# Reading a nanobody interface, substitution by substitution

How does a protein grip a surface that mixes greasy side chains, exposed backbone and charges of both signs? It must cover the nonpolar patches without denying polar groups their partners. Here a nanobody faces that problem on the molybdopterin synthase sulfur carrier subunit from Chloroflexota.

Target sequence: MHLPAFCTPFGIIGGHQPPSRRVVLNITLRLFAGYRERVGQSVLELTMPDGATVGSVAQMVFERYPGLIGTPNALVIAVNQEYQQHDYALSDGDEVALIPPVSGGRDD

Starting nanobody: QVQLVESGGGLVQAGGSLRLSCAASGSTSSPYWMGWYRQAPGKQRDFLAVIFGGGSTEYADSVKGRFTISRDNAKNTAYLQMNSLKVEDTAVYYCAALYPSNPRRLYWGQGTQVTVSS

Structure prediction before any mutation:
């Protein structure tokens, strides 16, 4: 697979190619409680398309892992430790936490 | 090994339409998402459209209303219907996909050329 050359802060110098500019976003997904148990991991690293949102991640996870508690449309989600709405646009390197709905008697 | 093969590119007059296909093989699971990108000479590769496993779609502003992404689950194939084509749509079009089995590796097709003449 060939990626296009990009300018670096130093410009294009000779035959040196800069690192590929990302056409996608790499995010870190943090999973807790029942989500962690169902997925089998507490951290999942994902590559997402440019323009992906908080809601895109939720929908994708719920489709891949049926039986997660809650609904993807109403899920509480934090990005970099701040709650965000589902139309929030993600950036490369974002840390996204899916927060399960409260269920009585469960310790998270 | 996952392989993506694009088809449907070609020469078309401005105002015309083309339908691109991206056939995926080598995986038994559905992708998390499939998407279309393009790269014109001397430009960066640009995002165009994505379809997620749940059927939701997103589009770049530059193609909203003219391009439609869709998917045939039975054929493991994504499509890009391109209408009202403009000369500036001339580019190599690439399919991309992300799979649960390797969620940090994006698979790319070889690309298909689309040339829009005035």
């Amino acid at each position: 697979m060939h990626l296009p050359a990009f300018c670096t802060p130093f410009g294009i110098i000779g035959g040196h190619q800069p690192p590929s500019r990302r056409v996608v976003l790499n995010i870190t997904l943090r999973l807790f409680a029942g989500y962690r148990e169902r997925v089998g991991q507490s951290v999942l690293e994902l590559t997402m398309p440019d323009g992906a949102t908080v809601g895109s991640v939720a929908q994708m996870v719920f489709e891949r892992y049926p039986g997660l508690i809650g609904t993807p449309n109403a899920l509480v989600i934090a990005v970099n430790q701040e709650y965000q709405q589902h139309d929030y646009a993600l950036s490369d390197g974002d840390e996204v936490a899916l927060i399960p709905p409260v269920s009585g008697g469960r310790d998270d | 090994q996952v392989q993506l093969v694009e088809s449907g590119g070609g020469l078309v007059q401005a105002g015309g339409s083309l339908r691109l296909s991206c056939a995926a093989s080598g995986s038994t699971s559905s992708p998390y998402w499939m998407g279309w990108y393009r790269q014109a000479p001397g430009k960066q590769r640009d995002f165009l459209a994505v379809i997620f496993g749940g059927g939701s779609t997103e589009y770049a502003d530059s193609v909203k209303g003219r391009f439609t992404i869709s998917r045939d689950n039975a054929k493991n194939t994504a499509y890009l219907q391109m209408n009202s084509l403009k000369v500036e749509d001339t580019a190599v079009y690439y399919c991309a996909a992300l799979y649960p089995s390797n969620p940090r590796r994006l698979y790319w097709g070889q690309g298909t050329q689309v040339t829009v003449s005035s």

All structures and outcomes here are computed predictions, not laboratory measurements. Residues are numbered sequentially along each chain, not by an antibody scheme.

The site includes a target strand (Glu45 to Met48), a helix bearing Ser56, Met60, Glu63 and Arg64, and loops carrying Val23, Val24 and Pro49. Every substitution is in the binder, and each design is compared with the parent sequence, the best so far.

## Phe52Gln, Pro103Leu and Arg104His

Phe52 in CDR2 lies against the target's Met48, Pro49 and Ser56. In CDR3, Pro103 makes a backbone hydrogen bond with target Thr47, and Arg104 touches Glu45. Do these substitutions reduce predicted affinity?

Yes, affinity seems to decrease, and no reliable complex emerges. Losing an aromatic ring over a nonpolar patch may contribute, but the three effects cannot be separated.

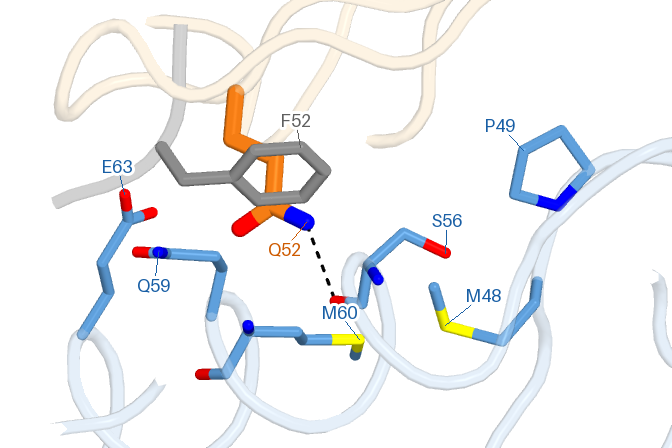
Phe52Gln near Met48, Pro49 and Ser56, with the old side chain gray, the new one orange and target residues blue. Throughout, dashed lines are the polar contacts of just the one model drawn; a bond that most other predictions lack is treated as absent in the text.

## Leu106Ala

Leu106 in CDR3 rests on the target's Val24. Does alanine enhance predicted binding?

Yes, and this becomes the parent sequence. Ala106 makes no consistent contact, while binder Trp33 leaves Val24 and framework Phe47 reaches target Gly51. A smaller side chain may let the binder settle differently, though the contacts do not clearly explain the gain.

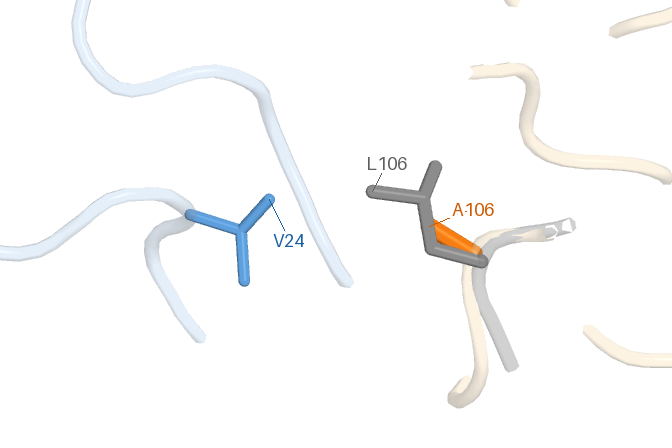
Leu106Ala beside target Val24.

## Leu98Phe and Pro103Ile

Both CDR3 residues meet the target's Thr47, Leu98 by packing and Pro103 through its backbone. Is the predicted result better, worse or a tie?

Far worse, with no dependable placement of the binder. Phenylalanine could crowd the strand, or removing proline could loosen the loop.

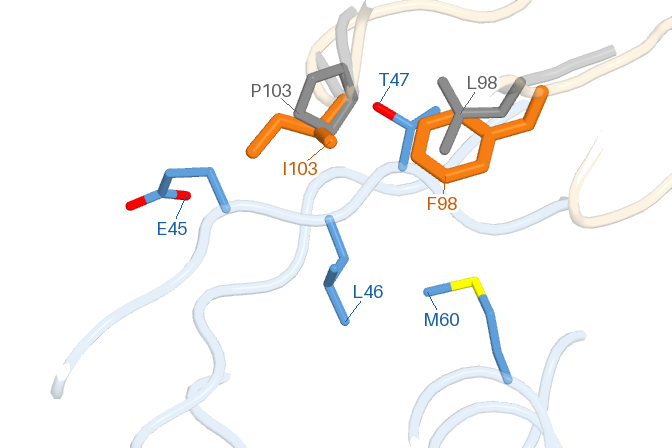
Pro103Ile and Leu98Phe near target Leu46, Thr47 and Met60.

## Tyr32Val, Gly53Arg and Pro103Gln

Tyr32 in CDR1 covers the target's Met60 and Arg64, Gly53 in CDR2 grazes Glu63, and Pro103 bonds to Thr47. Is this design predicted to bind less well than the parent sequence?

Yes, less well. Arg53 packs against Glu63, and Gln103 keeps the Thr47 bond while reaching Leu46, but Val32 retains only Met60. The added contacts may not make up for uncovering Arg64 or losing proline's rigidity.

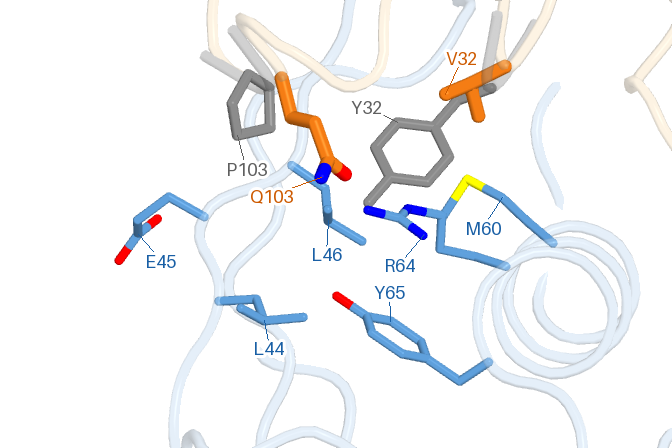
Pro103Gln and Tyr32Val near target Leu46, Met60 and Arg64.

## Phe52Ile and Leu98Phe

Phe52 sits on the target's Met48, Pro49 and Ser56, and Leu98 on Thr47. Is predicted binding lost when one gives up a ring and the other gains one?

Yes, it declines sharply, leaving the binding mode uncertain. Leu98Phe has now appeared in two large losses, which casts suspicion on it without isolating it.

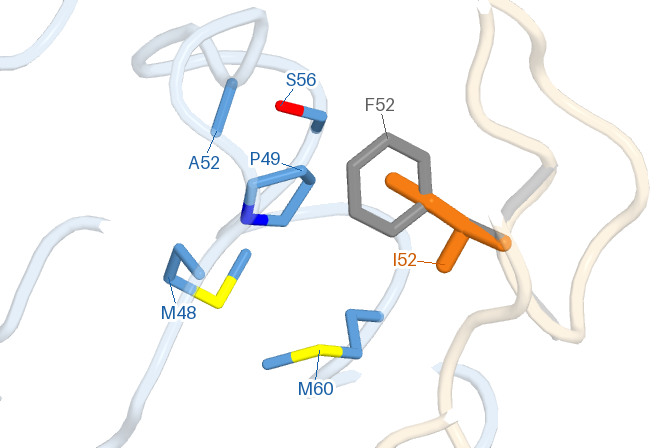
Phe52Ile laid onto the earlier design's pose, near target Met48, Pro49 and Met60.

## Tyr32Met and Gly54His

Tyr32 contacts the target's Met60 and Arg64, while the backbone of CDR2's Gly54 hydrogen-bonds to Glu63. How would these substitutions change modelled engagement?

They leave it about unchanged, so the parent sequence stays. Met32 touches both of tyrosine's partners, and His54 keeps the backbone bond while adding contact with Gln59. A flexible nonpolar chain can apparently stand in for the ring in this combination.

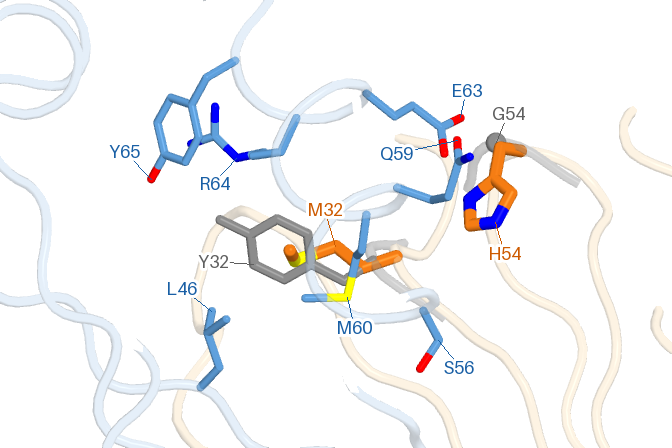
Tyr32Met and Gly54His near target Gln59, Met60, Glu63 and Arg64.

## Gly54Gln and Glu58Asp

In CDR2, Gly54 bonds to the target's Glu63, and Glu58 touches Gly51 and hydrogen-bonds to Thr53. Does this pair reduce predicted affinity?

Yes, affinity seems to fall steeply, and the model finds no convincing complex. Since position 54 has accepted histidine, aspartate's shorter reach is a plausible cause, though glutamine is not cleared.

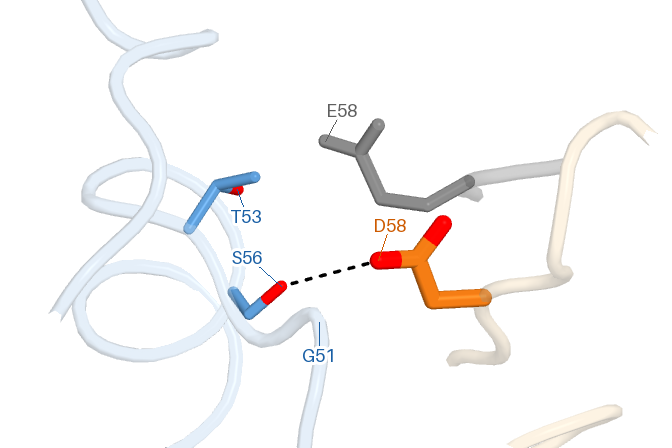
Glu58Asp near target Gly51, Thr53 and Ser56.

## Tyr32Leu, Val50Pro and Pro100Val

Tyr32 meets the target's Met60 and Arg64, CDR2's Val50 touches Pro49, and CDR3's Pro100 rests on Arg64. Does this design enhance predicted binding?

No, it greatly reduces it, and the binder cannot be placed reliably. Proline lacks an amide hydrogen and could disrupt the nanobody strand at position 50, although either other substitution may matter.

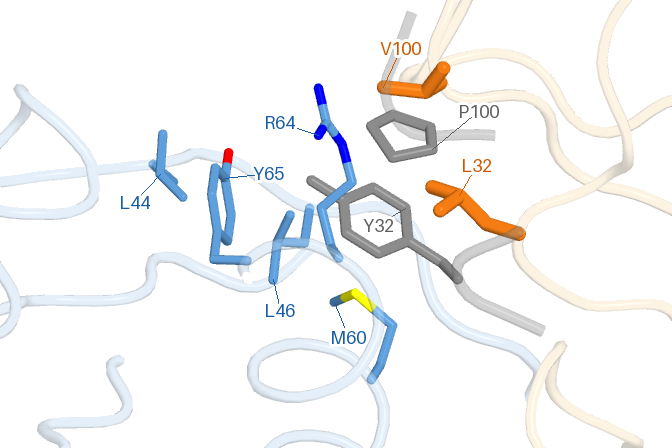
Tyr32Leu and Pro100Val near target Met60, Arg64 and Tyr65.

## Tyr32Arg

Tyr32 packs against the target's Met60 and Arg64. With arginine there, is the prediction better, worse or a tie?

Worse. Arg32 loses that packing and brings its positive charge close to Arg64. Repulsion and lost contact probably both count, and this time a single substitution is responsible.

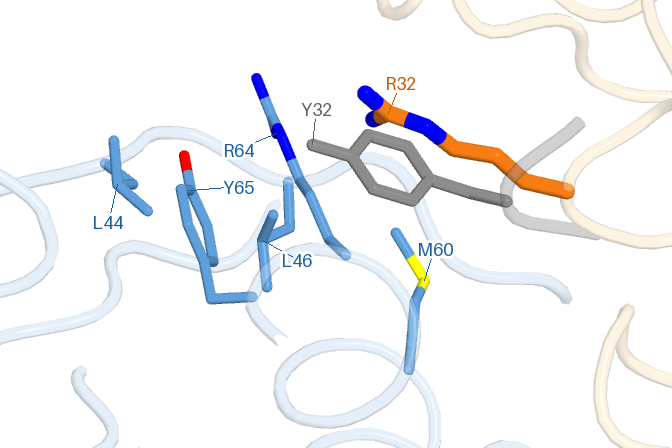
Tyr32Arg near target Met60 and Arg64.

## Pro100Leu

Pro100 lies against the target's Arg64. Is the leucine design expected to bind less well than the parent sequence?

Yes, less well. Leu100 still touches Arg64, and hydrogen bonds shift elsewhere, including loss of the one from binder Glu58 to target Thr53. Proline's value may lie in holding the shape of CDR3.

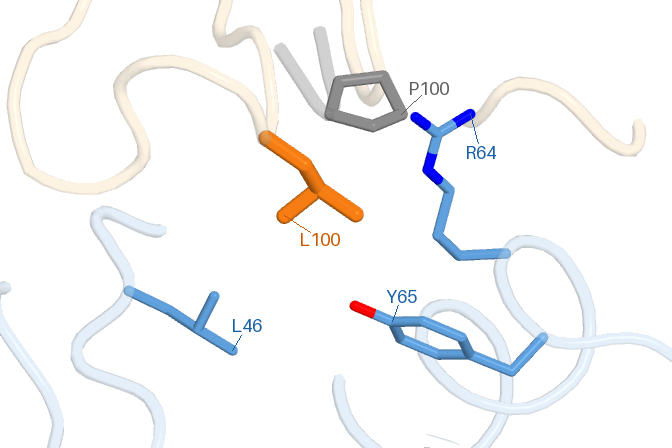
Pro100Leu near target Leu46, Arg64 and Tyr65.

## Phe52Ile and Pro103Tyr

Phe52 covers the target's Met48, Pro49 and Ser56, and Pro103 pairs with the Thr47 backbone. Is predicted binding lost with these substitutions?

Yes, it drops heavily, with no trustworthy structure. Both designs containing Ile52 fare badly, suggesting that a branched chain replaces the flat ring poorly, but neither tests it alone.

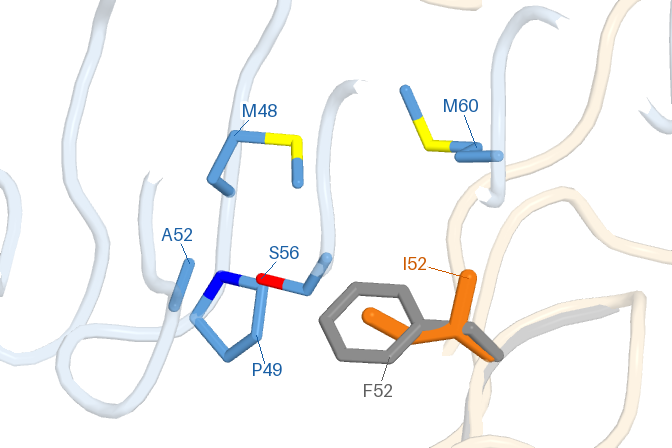
Phe52Ile laid onto the earlier design's pose, beside target Met48, Pro49 and Ser56.

## Phe52Tyr and Arg105Phe

Phe52 contacts the target's Met48, Pro49 and Ser56, whereas Arg105 in CDR3 only brushes Thr47. How would this pair change modelled engagement?

It strengthens it, and both substitutions carry forward. Tyr52 keeps Met48 and Ser56 and trades Pro49 for Met60, while Phe105 remains marginal at Thr47. A ring bridging two methionines is an appealing explanation, but Phe105 may also help.

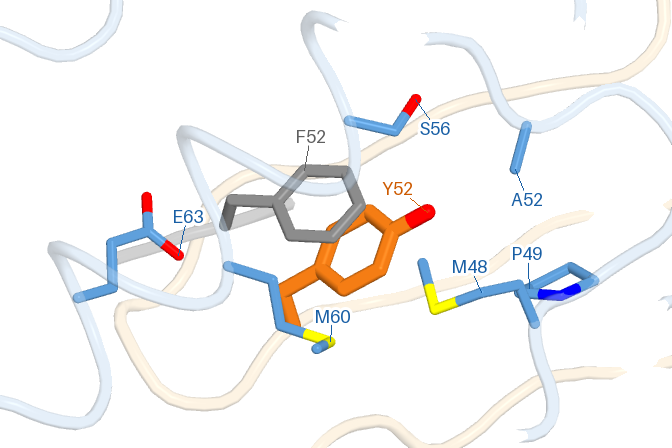
Phe52Tyr near target Met48, Ser56 and Met60.

## Tyr32Asp, Gly53Arg and Leu98Met

Tyr32 now touches the target's Leu46, Met60 and Arg64 and hydrogen-bonds to Tyr65. Gly53 skims Glu63, and Leu98 contacts Thr47. Do these substitutions reduce predicted affinity?

No, affinity seems to increase, giving a new parent sequence. Asp32 keeps Met60 and forms a salt bridge with Arg64, Met98 reaches Met60, and Arg53 stays peripheral. Opposite charges and flexible nonpolar packing plausibly suit this helix, though no single substitution can take the credit.

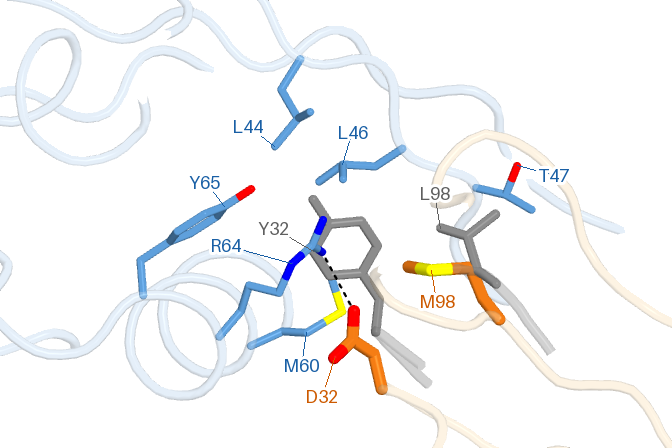
Tyr32Asp and Leu98Met near target Thr47, Met60 and Arg64.

## Asp32Asn and Ala106Leu

Asp32 touches the target's Met60 and pairs with Arg64, while Ala106 scarcely reaches Val24 and Thr47. Does this design enhance predicted binding?

No, it reduces it greatly. Neutral Asn32 keeps Met60 but loses the salt bridge, and Leu106 adds no firm contact. The backbone bond from binder Phe105 to Thr47 also disappears. Lost charge is a likely contributor, although leucine may share the blame.

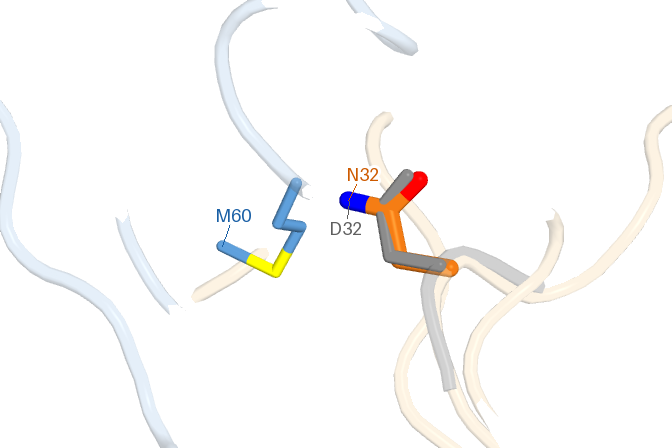
Asp32Asn near target Met60, with the old binder laid onto the new pose.

## Ser101Asp

Ser101 in CDR3 has no regular partner on the target. Is aspartate predicted to be better, worse or a tie?

A tie, and it is not kept. Asp101 likewise finds no partner. The salt bridge between binder Asp32 and target Arg64 disappears without evident cost, so nearby negative charge may matter more than one exact pairing.

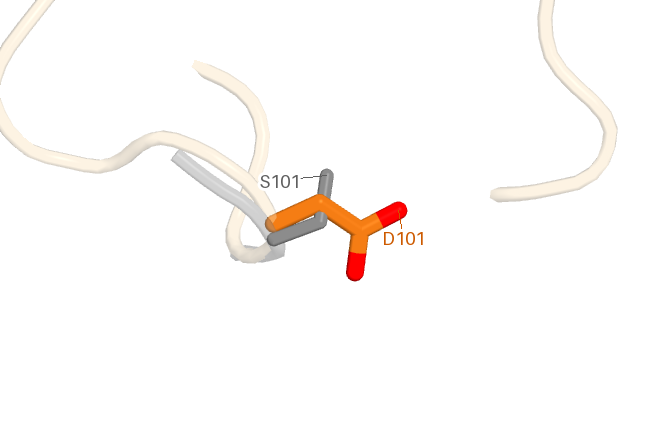
Ser101Asp, with no target residue close enough to be drawn.

## Arg53Asn and Pro100Lys

Arg53 lightly touches the target's Glu63, and Pro100 packs against Arg64. Is this design predicted to bind less well than the parent sequence?

Yes, less well. Both replacements keep those contacts, so contacts alone do not explain the loss. As with leucine, removing proline may relax the loop, and lysine also brings positive charge toward Arg64.

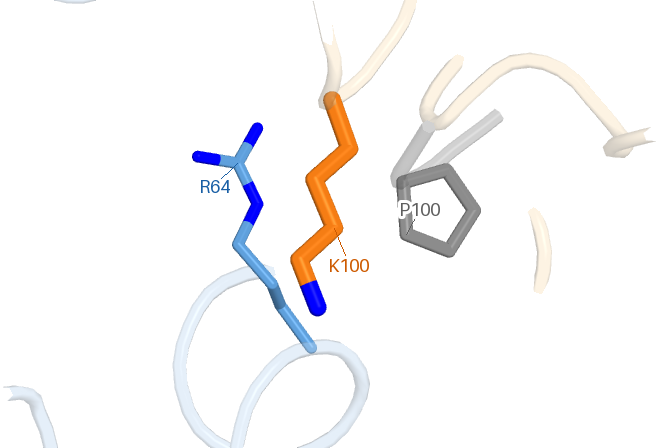
Pro100Lys beside target Arg64.

## Asp32Asn, Met98Leu and Pro103Val

Asp32 pairs with the target's Arg64 and, like Met98, touches Met60. Pro103 bonds to Thr47. Is predicted binding lost with these substitutions?

Yes, it declines steeply. Asn32 has no salt bridge and hardly reaches Met60, Leu98 returns to Thr47, and Val103 preserves the backbone bond. A weaker hold on the helix seems likely, and this is the second large loss involving Asn32.

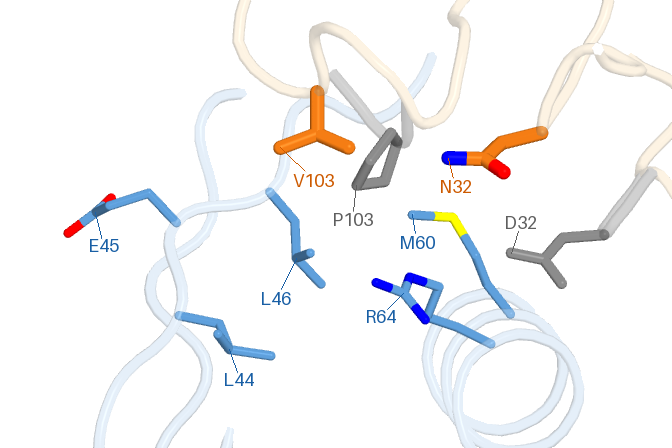
Pro103Val and Asp32Asn near target Leu46, Met60 and Arg64.

## Val50Pro, Tyr52Gly and Pro103Gly

Val50 touches the target's Pro49, Tyr52 spans Met48, Ser56 and Met60, and Pro103 bonds to Thr47. How would these substitutions change modelled engagement?

They weaken it severely, and no credible complex is found. Removing the ring, straining a strand and freeing CDR3 could each do harm.

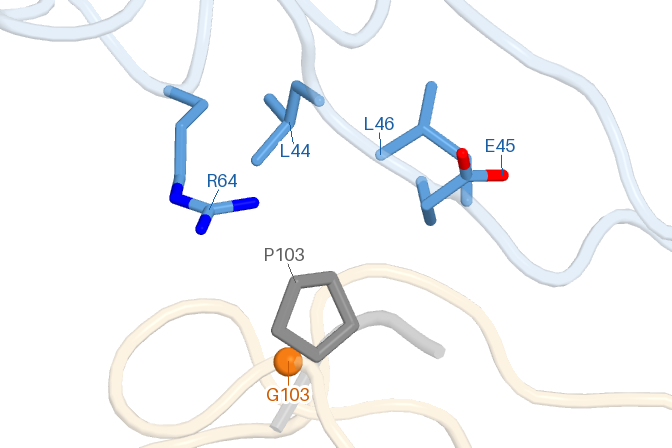
Pro103Gly laid onto the earlier design's pose, near target Glu45, Leu46 and Arg64.

## Tyr99Asp and Ala106Leu

Tyr99 in CDR3 makes no lasting target contact, and Ala106 only grazes the target's Val24 and Thr47. Does this pair reduce predicted affinity?

No, affinity seems to increase, and both are kept. Leu106 now packs against Val24 and Thr47, while Asp99 just reaches Arg64, perhaps adding attraction. Binder Met98 gains Thr47, though Arg53 comes close to the like-charged Arg64. Leucine has done worse than alanine before, so its value probably depends on its neighbours.

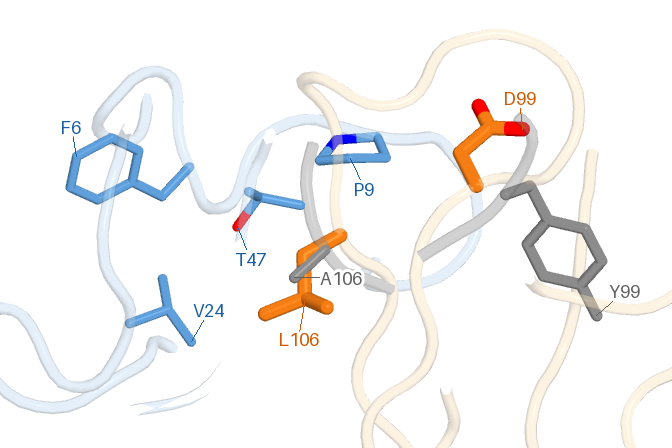
Ala106Leu and Tyr99Asp with target Pro9, Val24 and Thr47, the old binder laid onto the new pose.

## What this target wants from a binder

That last design is the best overall, with a confidently modelled interface and far better predicted binding than the start. It carries Tyr32Asp, Phe52Tyr, Gly53Arg, Leu98Met, Tyr99Asp and Arg105Phe, with Leu106 restored.

Final nanobody: QVQLVESGGGLVQAGGSLRLSCAASGSTSSPDWMGWYRQAPGKQRDFLAVIYRGGSTEYADSVKGRFTISRDNAKNTAYLQMNSLKVEDTAVYYCAAMDPSNPRFLYWGQGTQVTVSS

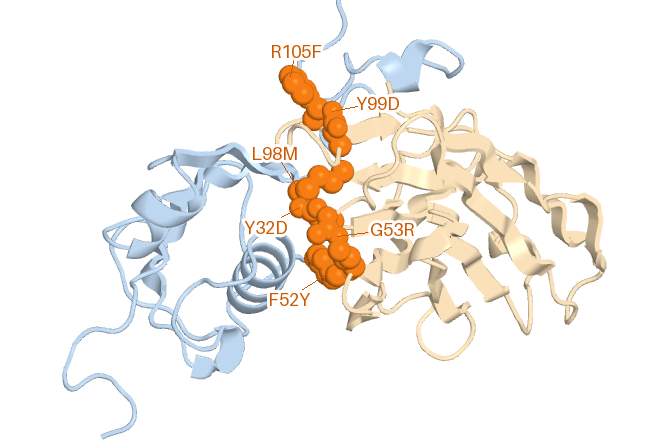
The final complex, with the target pale blue, the binder pale orange and side chains that differ from the start as orange spheres.

The predictions favor negative charge near the target's Arg64, supplied by binder Asp32 and perhaps Asp99. They favor an aromatic ring at binder position 52 across Met48, Ser56 and Met60, and a flexible nonpolar chain at 98 between Thr47 and Met60. Most of these preferences are inferred from combined substitutions.

They also favor keeping binder Pro100 against Arg64 and Pro103 paired with the Thr47 backbone, since every design replacing either does worse. Binder Trp33, Phe47 and Val50 cover the area around target Pro49, while Tyr37, Arg45 and Trp108 contact Val23. Of these, only Val50 is ever varied. At 106, the preferred size appears to depend on context.

The predictions most directly discourage arginine at binder position 32 and leucine at 100. With less certainty, they argue against asparagine at 32, proline at 50, a nonaromatic residue at 52, aspartate at 58 and phenylalanine at 98.